# A nanobody interface on a bacterial carrier domain

A serine at the start of a helix, in the motif where carrier domains typically bear a phosphopantetheine arm, was the most distinctive residue of this site. The target was a carrier domain-containing protein from a Bacteroidota bacterium, and the binder was a nanobody. All structures and binding outcomes described here were computed, with no experimental measurements behind them.

Target sequence: MSDKLKIEEALFAYVKENTYKETDSLTADTMLFVEGIFDSMGFALLLDHLEEAFGVSPDDDDLVEENFESINAIVAFIEKKRLSDS

Starting nanobody: QVKLEESGGGLVQAGRSLRLSCAASEHNVKILNMGWFRQAPGKERESVAVIMVVSRQTSYADSVKGRFTISRDNAKKTLYLQMNSLKPEDTAVYYCAAQLVRSREFDSWGQGTQVTVSS

Predicted starting complex, target first:
Amino acid sequence: MSDKLKIEEALFAYVKENTYKETDSLTADTMLFVEGIFDSMGFALLLDHLEEAFGVSPDDDDLVEENFESINAIVAFIEKKRLSDS
Amino acid sequence: QVKLEESGGGLVQAGRSLRLSCAASEHNVKILNMGWFRQAPGKERESVAVIMVVSRQTSYADSVKGRFTISRDNAKKTLYLQMNSLKPEDTAVYYCAAQLVRSREFDSWGQGTQVTVSS
């Protein structure tokens, strides 16, 4: 619970600082790629950020839409990856 | 670098369809984009279609929009190009290509597969 909320808050801050799109309507369910919040370069930078901030390095099999499409998806992915790596 | 193997090329009458496939055979590589490129004799290689792997968002050359569809089966790591309403102008060697997450450009290329469209 507490860790999930901290991860979510950190991702909100990251997304807001790393897009040229307006983020006033950003929610944890906003579709980051469909809405143009991130493009392919934004995704590459996000992966670097996940390793730096959360110690998570996705495998090639992890690179699927459901893991990264929204802040909620990324939070769930981080939590899942930490459990399997611990 | 990732090893890419194309298949599905051949000789086909104008107006018909072909489906190209491209398998990525290496594990533990993070692919950002995959694409199909083509090169006719004496011409420069040109982009045909690109897909962003994680989002499945696509882009197409104007000359193929509405006729060609790029897709990827992420579980099989196989890239497809459905080519409908083929024209003689589509005759070329078609290349599968990948851009890894840390690359600035497409840097992994298949050997190419010939597509010949007869009138």
């Amino acid at each position: 619970m507490s860790d999930k909320l901290k991860i979510e808050e950190a991702l909100f801050a990251y997304v807001k600082e790393n897009t040229y799109k307006e983020t006033d309507s950003l929610t944890a369910d906003t579709m980051l790629f469909v809405e143009g919040i991130f493009d392919s370069m934004g995704f590459a930078l996000l992966l670097d950020h996940l390793e730096e901030a959360f110690g998570v390095s996705p495998d090639d099999d992890d690179l699927v839409e459901e893991n990264f499409e929204s802040i909620n998806a990324i939070v769930a992915f981080i939590e899942k990856k930490r459990l399997s790596d611990s | 670098q990732v090893k890419l193997e194309e298949s599905g090329g051949g000789l086909v009458q104008a107006g018909r369809s072909l489906r190209l496939s491209c398998a990525a055979s290496e594990h533990n590589v993070k692919i950002l984009n995959m694409g199909w490129f083509r090169q006719a004799p004496g011409k420069e290689r040109e982009s045909v279609a690109v897909i962003m792997v994680v989002s499945r968002q696509t882009s197409y050359a104007d000359s193929v929009k509405g006729r060609f569809t790029i897709s990827r089966d992420n579980a099989k790591k196989t890239l497809y190009l459905q080519m409908n309403s083929l024209k003689p102008e589509d005759t070329a060697v078609y290349y599968c290509a990948a851009q890894l997450v840390r690359s600035r450009e497409f840097d992994s290329w298949g050997q190419g597969t010939q597509v010949t469209v007869s009138s």

Residues were numbered sequentially along each chain, without an antibody numbering scheme. On the target, the serine, S40, lay beside the helical phenylalanines F33 and F43, while a loop running through P58 and L63 formed a neighbouring surface. A script chose the edits, all in the binder. Each variant was built from and compared with the working design, the best one up to that point.

## CDR2 and its flanking loops

M52F replaced a CDR2 methionine that lay against target F33, D39, S40 and F43. In silico, the variant's affinity improved over the starting nanobody, and it became the working design. The phenylalanine kept all four partners, and its ring probably suited the two target rings better than a flexible chain did. Elsewhere, binder L32 reached target A44 and binder N33 gained a hydrogen bond to target S40, while binder V54 lost target V64 and binder R56 lost its salt bridge to target E65.

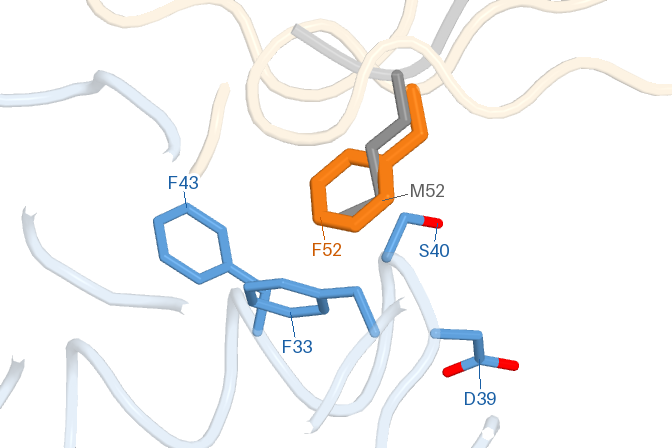
M52F beside target F33, D39, S40 and F43, with the old side chain gray, the new one orange and target residues blue. The close-ups each come from a single predicted structure, whose polar contacts are dashed; the description keeps to bonds found in a majority of the models.

L32A/V54I changed a CDR1 leucine touching target S40, F43 and A44, and a CDR2 valine touching target F43, L63 and E65. The predicted effect on binding was strongly negative. The complex could no longer be modelled with confidence. Alanine may have left a gap, or isoleucine may have fitted poorly, but the two edits were not separated.

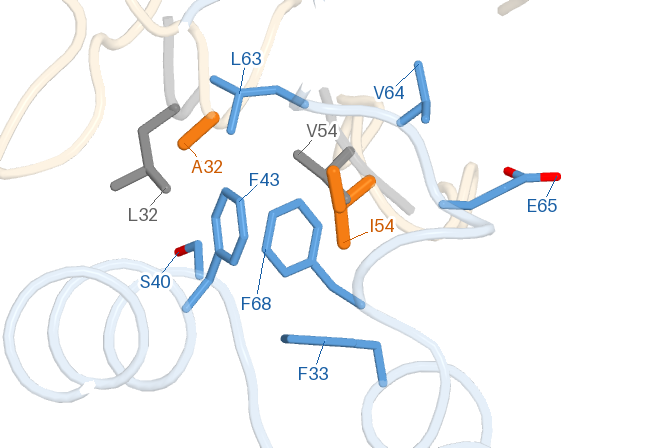
L32A/V54I with target F33, S40, F43, L63, V64, E65 and F68.

Q57R altered a CDR2 glutamine that rested on target F33 and hydrogen-bonded to its backbone. The binder carrying it was predicted to underperform the working design by a wide margin. No reliable placement emerged. Arginine can also donate hydrogen bonds, but its length and charge perhaps did not suit this spot.

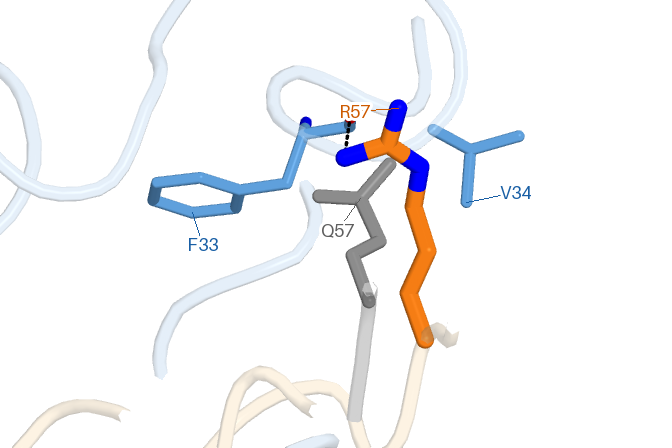
Q57R near target F33 and V34.

V101Q/R102I changed two CDR3 residues: the valine touched target L47, and the arginine had no consistent partner. Predicted affinity fell steeply. The binding geometry became uncertain. A polar amide against leucine was one plausible cost, although losing a positive charge near an acidic target could also have mattered.

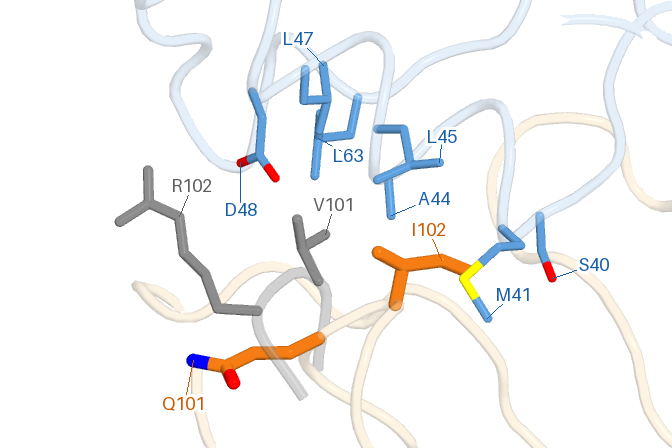
V101Q/R102I overlaid on the earlier design's pose, with target S40, M41, A44, L47 and D48.

## Around target F33, S40 and F43

F52Y added a hydroxyl to the binder ring that met target F33, D39, S40 and F43. In the model, this appeared to leave the binder much worse at binding. The variant had no dependable docked structure, suggesting that the site lacked room or a hydrogen-bond partner for the hydroxyl.

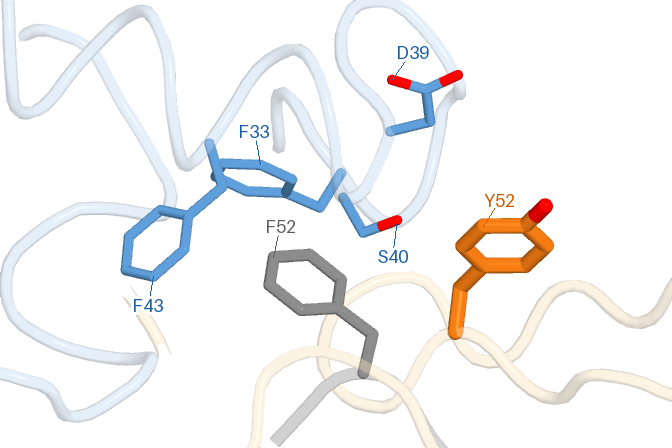
F52Y with target F33, D39, S40 and F43.

F52H put a smaller, more polar ring in place of the same phenylalanine, which bridged those four target residues. Computed affinity declined sharply relative to the working design. The nanobody could not be placed securely, so aromaticity alone seemed insufficient.

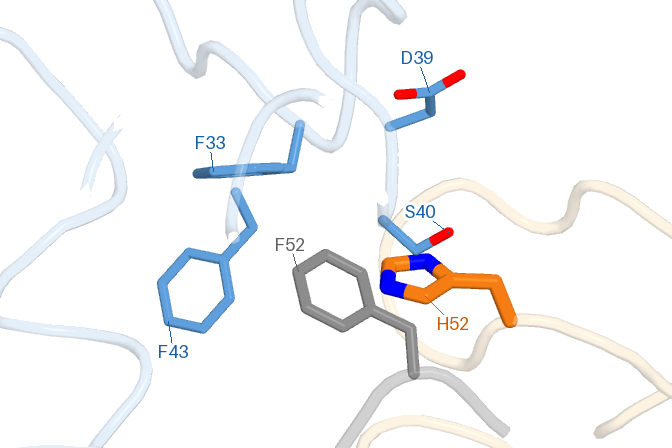
F52H with target F33, D39, S40 and F43.

F52L exchanged the ring lying against target F33 and F43 for a branched aliphatic group. The modelled effect on binding was severely negative. Again no trustworthy complex resulted. Leucine preserved hydrophobicity, which pointed to a need for the ring's size or flat shape as well.

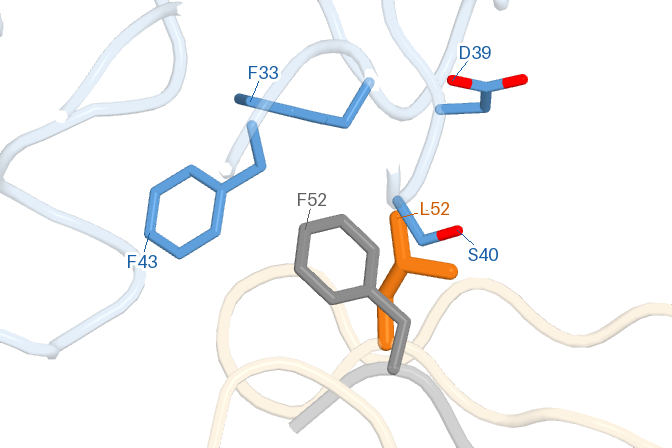
F52L with target F33, D39, S40 and F43.

N33A/V101I removed the CDR1 amide that hydrogen-bonded to target S40 and enlarged the CDR3 valine touching target L47. This binder was predicted to fall far short of the working design. Its position on the target was unresolved. The missing hydrogen bond, crowding by isoleucine, or both could have been responsible.

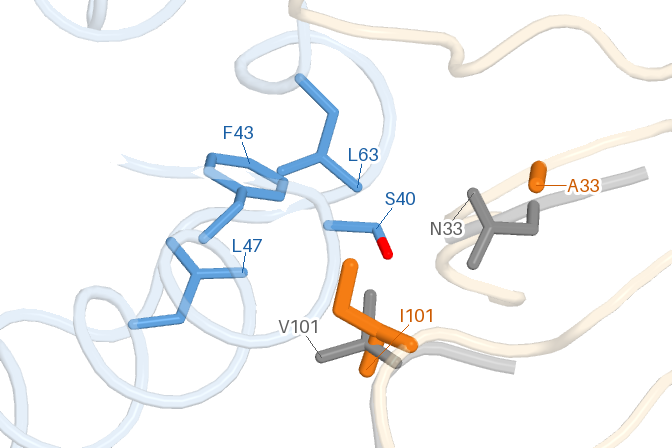
N33A/V101I with target S40, F43, L47 and L63.

S55T added a methyl group to a CDR2 serine that touched target F33. Predicted affinity went up, and the edit joined M52F in the working design. Threonine contacted target E65 as well as F33. Binder V54 regained target V64, binder V101 reached target A44, and binder R102 formed a salt bridge with target D48. The methyl may have filled spare space and helped seat the nanobody more closely.

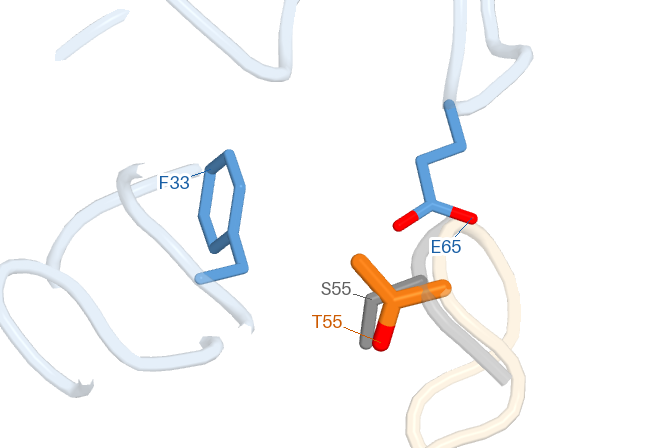
S55T with target F33 and E65.

## The P58 loop and the aromatic patch

K30Q neutralised a CDR1 lysine that hydrogen-bonded to the backbone of target P58 and lay against target L63. In the model, the binder appeared no better or worse at binding, and lysine was retained. Glutamine made both contacts, suggesting that a long hydrogen-bond donor sufficed without a charge.

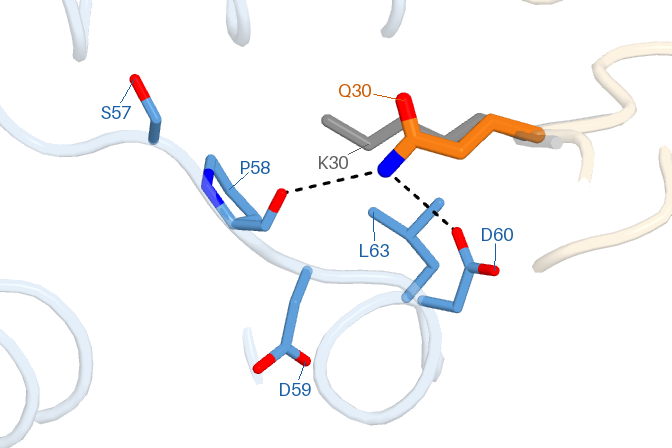
K30Q with target S57, P58, D59, D60 and L63.

F52M restored the original methionine, now alongside binder T55, in place of a ring touching target F33, S40 and F43. In silico, affinity dropped far below that of the working design. Methionine reached the same three residues, but binder L32 lost target A44, and binder V54 and T55 lost target E65. The rigid ring may therefore have helped to position its neighbours.

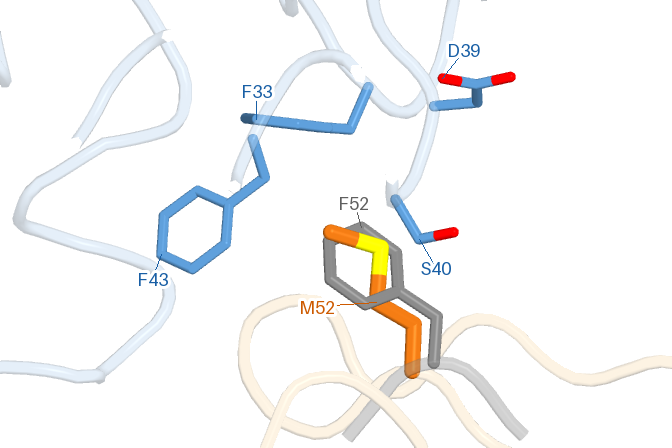
F52M with target F33, D39, S40 and F43.

F52L was also tried with binder T55 present, replacing the phenylalanine against target F33, S40 and F43. The predicted effect on binding was heavily negative. No credible arrangement was found, so threonine apparently could not compensate for the missing ring.

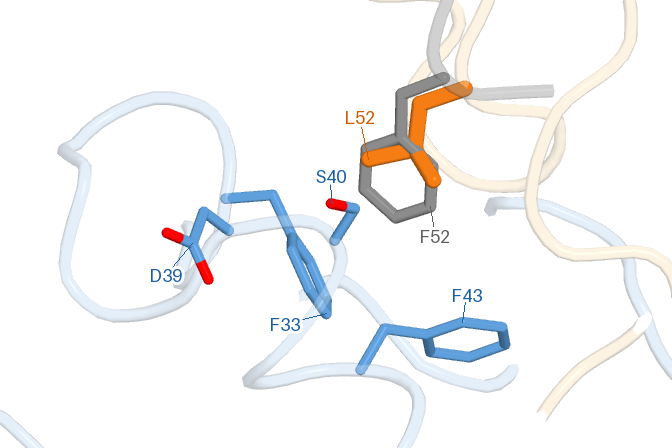
F52L in the T55 background, with target F33, D39, S40 and F43.

F52I offered those three target contacts a side chain branched nearer the backbone. This binder was predicted to perform far below the working design. Its docking was uncertain, and isoleucine, like leucine, probably could not supply a broad, flat surface.

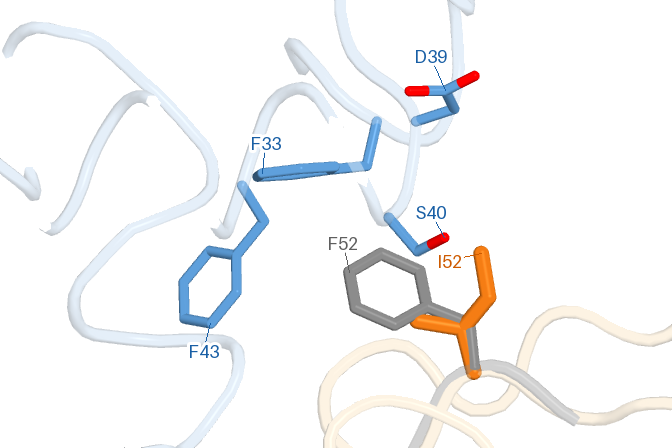
F52I overlaid on the earlier design's pose, with target F33, D39, S40 and F43.

V54L/R102K changed the CDR2 valine touching target F43, L63, V64 and E65, and the CDR3 arginine that by then formed salt bridges with target D48 and E51. Predicted affinity rose, and both edits entered the working design. Leucine kept the valine's partners and added target F33 and F68, whereas lysine only grazed D48. Fuller hydrophobic packing was a plausible explanation, although neither edit was tested alone.

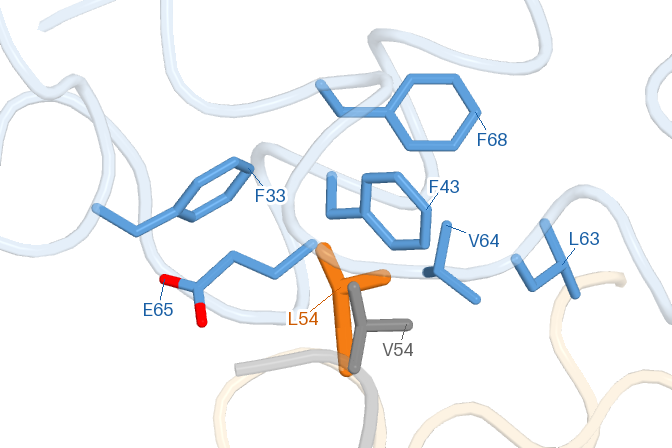
V54L, from the V54L/R102K variant, with target F33, F43, L63, V64, E65 and F68.

K30Q was applied to this updated design, in which the lysine touched target D59 and L63 and hydrogen-bonded to the P58 backbone. The edit appeared to leave modelled binding about the same, and was not adopted. Glutamine preserved the hydrogen bond and the L63 contact. The D59 contact and the salt bridge from binder K77 to target D60 disappeared, suggesting that neither was essential.

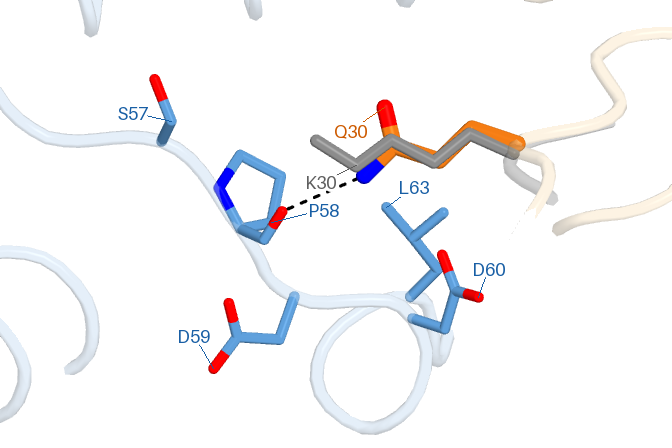
K30Q in the L54 background, with target S57, P58, D59, D60 and L63.

## Along the S40 helix

Q99A shortened a CDR3 glutamine that only brushed target M41. The variant's computed affinity was on par with the working design, which kept glutamine. Alanine made no lasting contact, but binder R104 reached target M41 and A44 and formed a salt bridge with D48. Either the glutamine contributed little, or these contacts offset its loss.

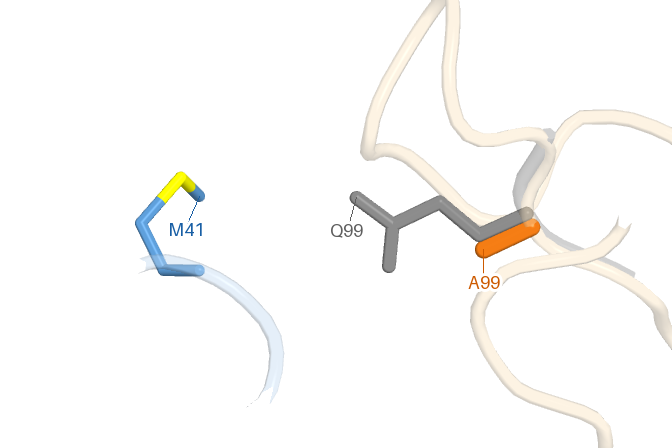
Q99A near target M41.

Q99Y placed a large aromatic group where the same glutamine skimmed target M41. The predicted effect on binding was strongly negative. Tyrosine also made only marginal contact with M41, while binder L32 gained target F43 and binder R104 formed a salt bridge with target D48. These contacts did not explain the decline.

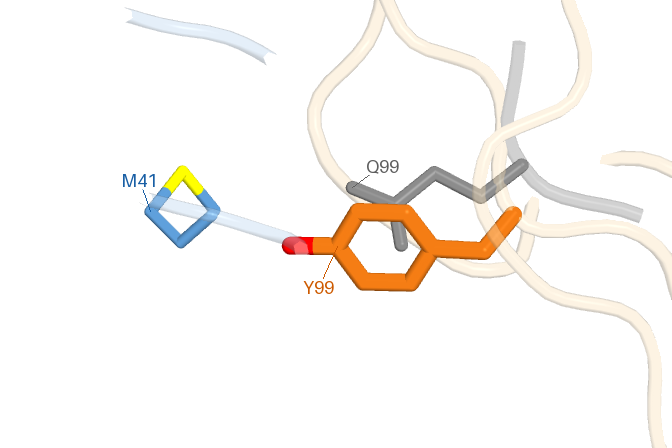
Q99Y near target M41.

N33M/F52R replaced the binder asparagine hydrogen-bonded to target S40 and the ring touching target F33, D39, S40 and F43. The resulting binder was predicted to underperform the working design greatly. No convincing complex was obtained. Losing the amide and putting a charge against the aromatic patch were both plausible causes.

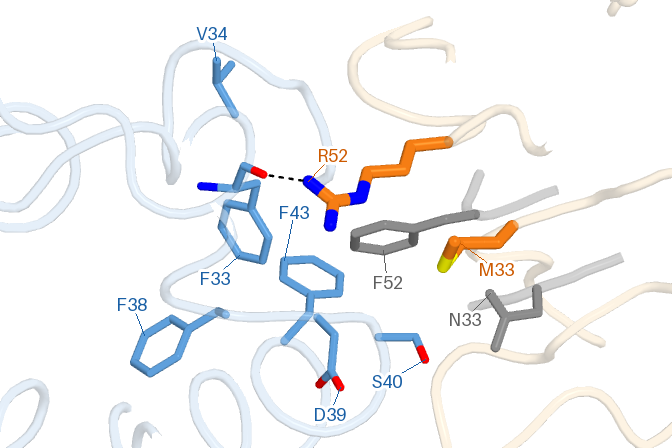
N33M/F52R with target F33, V34, F38, D39, S40 and F43.

V29I/F52L enlarged a CDR1 valine in slight contact with target D60 and substituted the ring that met target F33, D39, S40 and F43. Predicted affinity went down sharply. The nanobody's placement was again unreliable. F52L alone had done as much in earlier backgrounds, so little could be inferred about V29I.

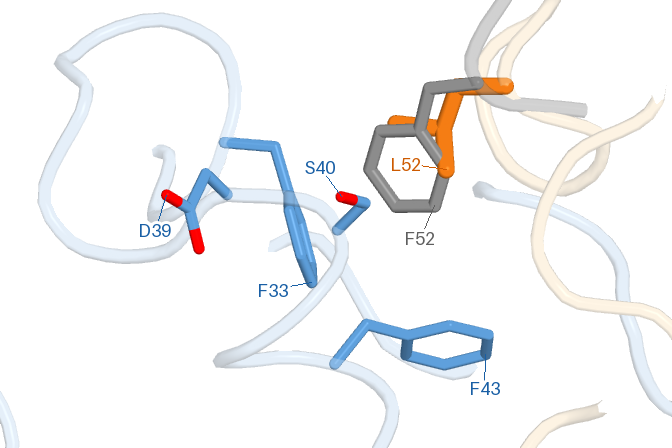
F52L, from the V29I/F52L variant, with target F33, D39, S40 and F43.

## The interface as a whole

The best design overall carried M52F/V54L/S55T/R102K. Its interface was modelled with confidence, and it was predicted to bind far better than the starting nanobody.

Final sequence: QVKLEESGGGLVQAGRSLRLSCAASEHNVKILNMGWFRQAPGKERESVAVIFVLTRQTSYADSVKGRFTISRDNAKKTLYLQMNSLKPEDTAVYYCAAQLVKSREFDSWGQGTQVTVSS

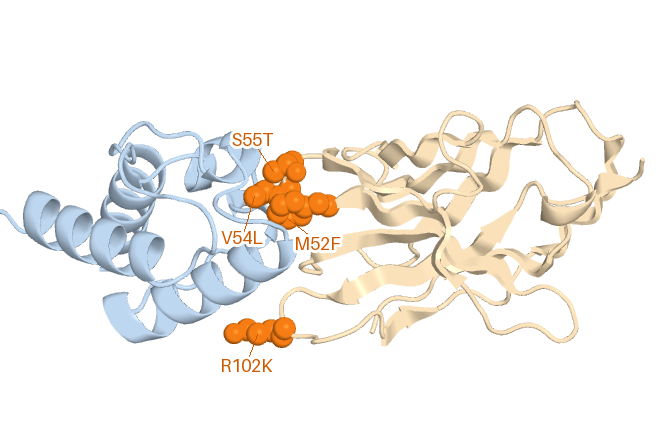
The final complex, with the target pale blue, the binder pale orange and side chains that differ from the start as orange spheres.

The predictions favored a hydrophobic CDR2 centre on target F33 and F43. Binder position 52 needed the flat, nonpolar ring of phenylalanine, as smaller, flexible and more polar replacements all fared much worse. Beside it, the models favored threonine at 55 against target F33 and E65, and glutamine over arginine at 57 for the F33 backbone. Leucine at 54 reached across to target L63, V64 and F68, though its predicted gain came together with R102K.

Around this centre, the favored design kept binder L32 against target S40 and A44, binder N33 hydrogen-bonded to S40, and binder V101 against target L47. These positions were changed only in paired edits, so their individual importance remained uncertain. At the edges, either lysine or glutamine served at binder position 30, and either glutamine or alanine at 99. Extra salt bridges did not reliably improve predicted binding. The predictions argued most clearly against replacing binder F52, putting arginine at 57 or putting tyrosine at 99.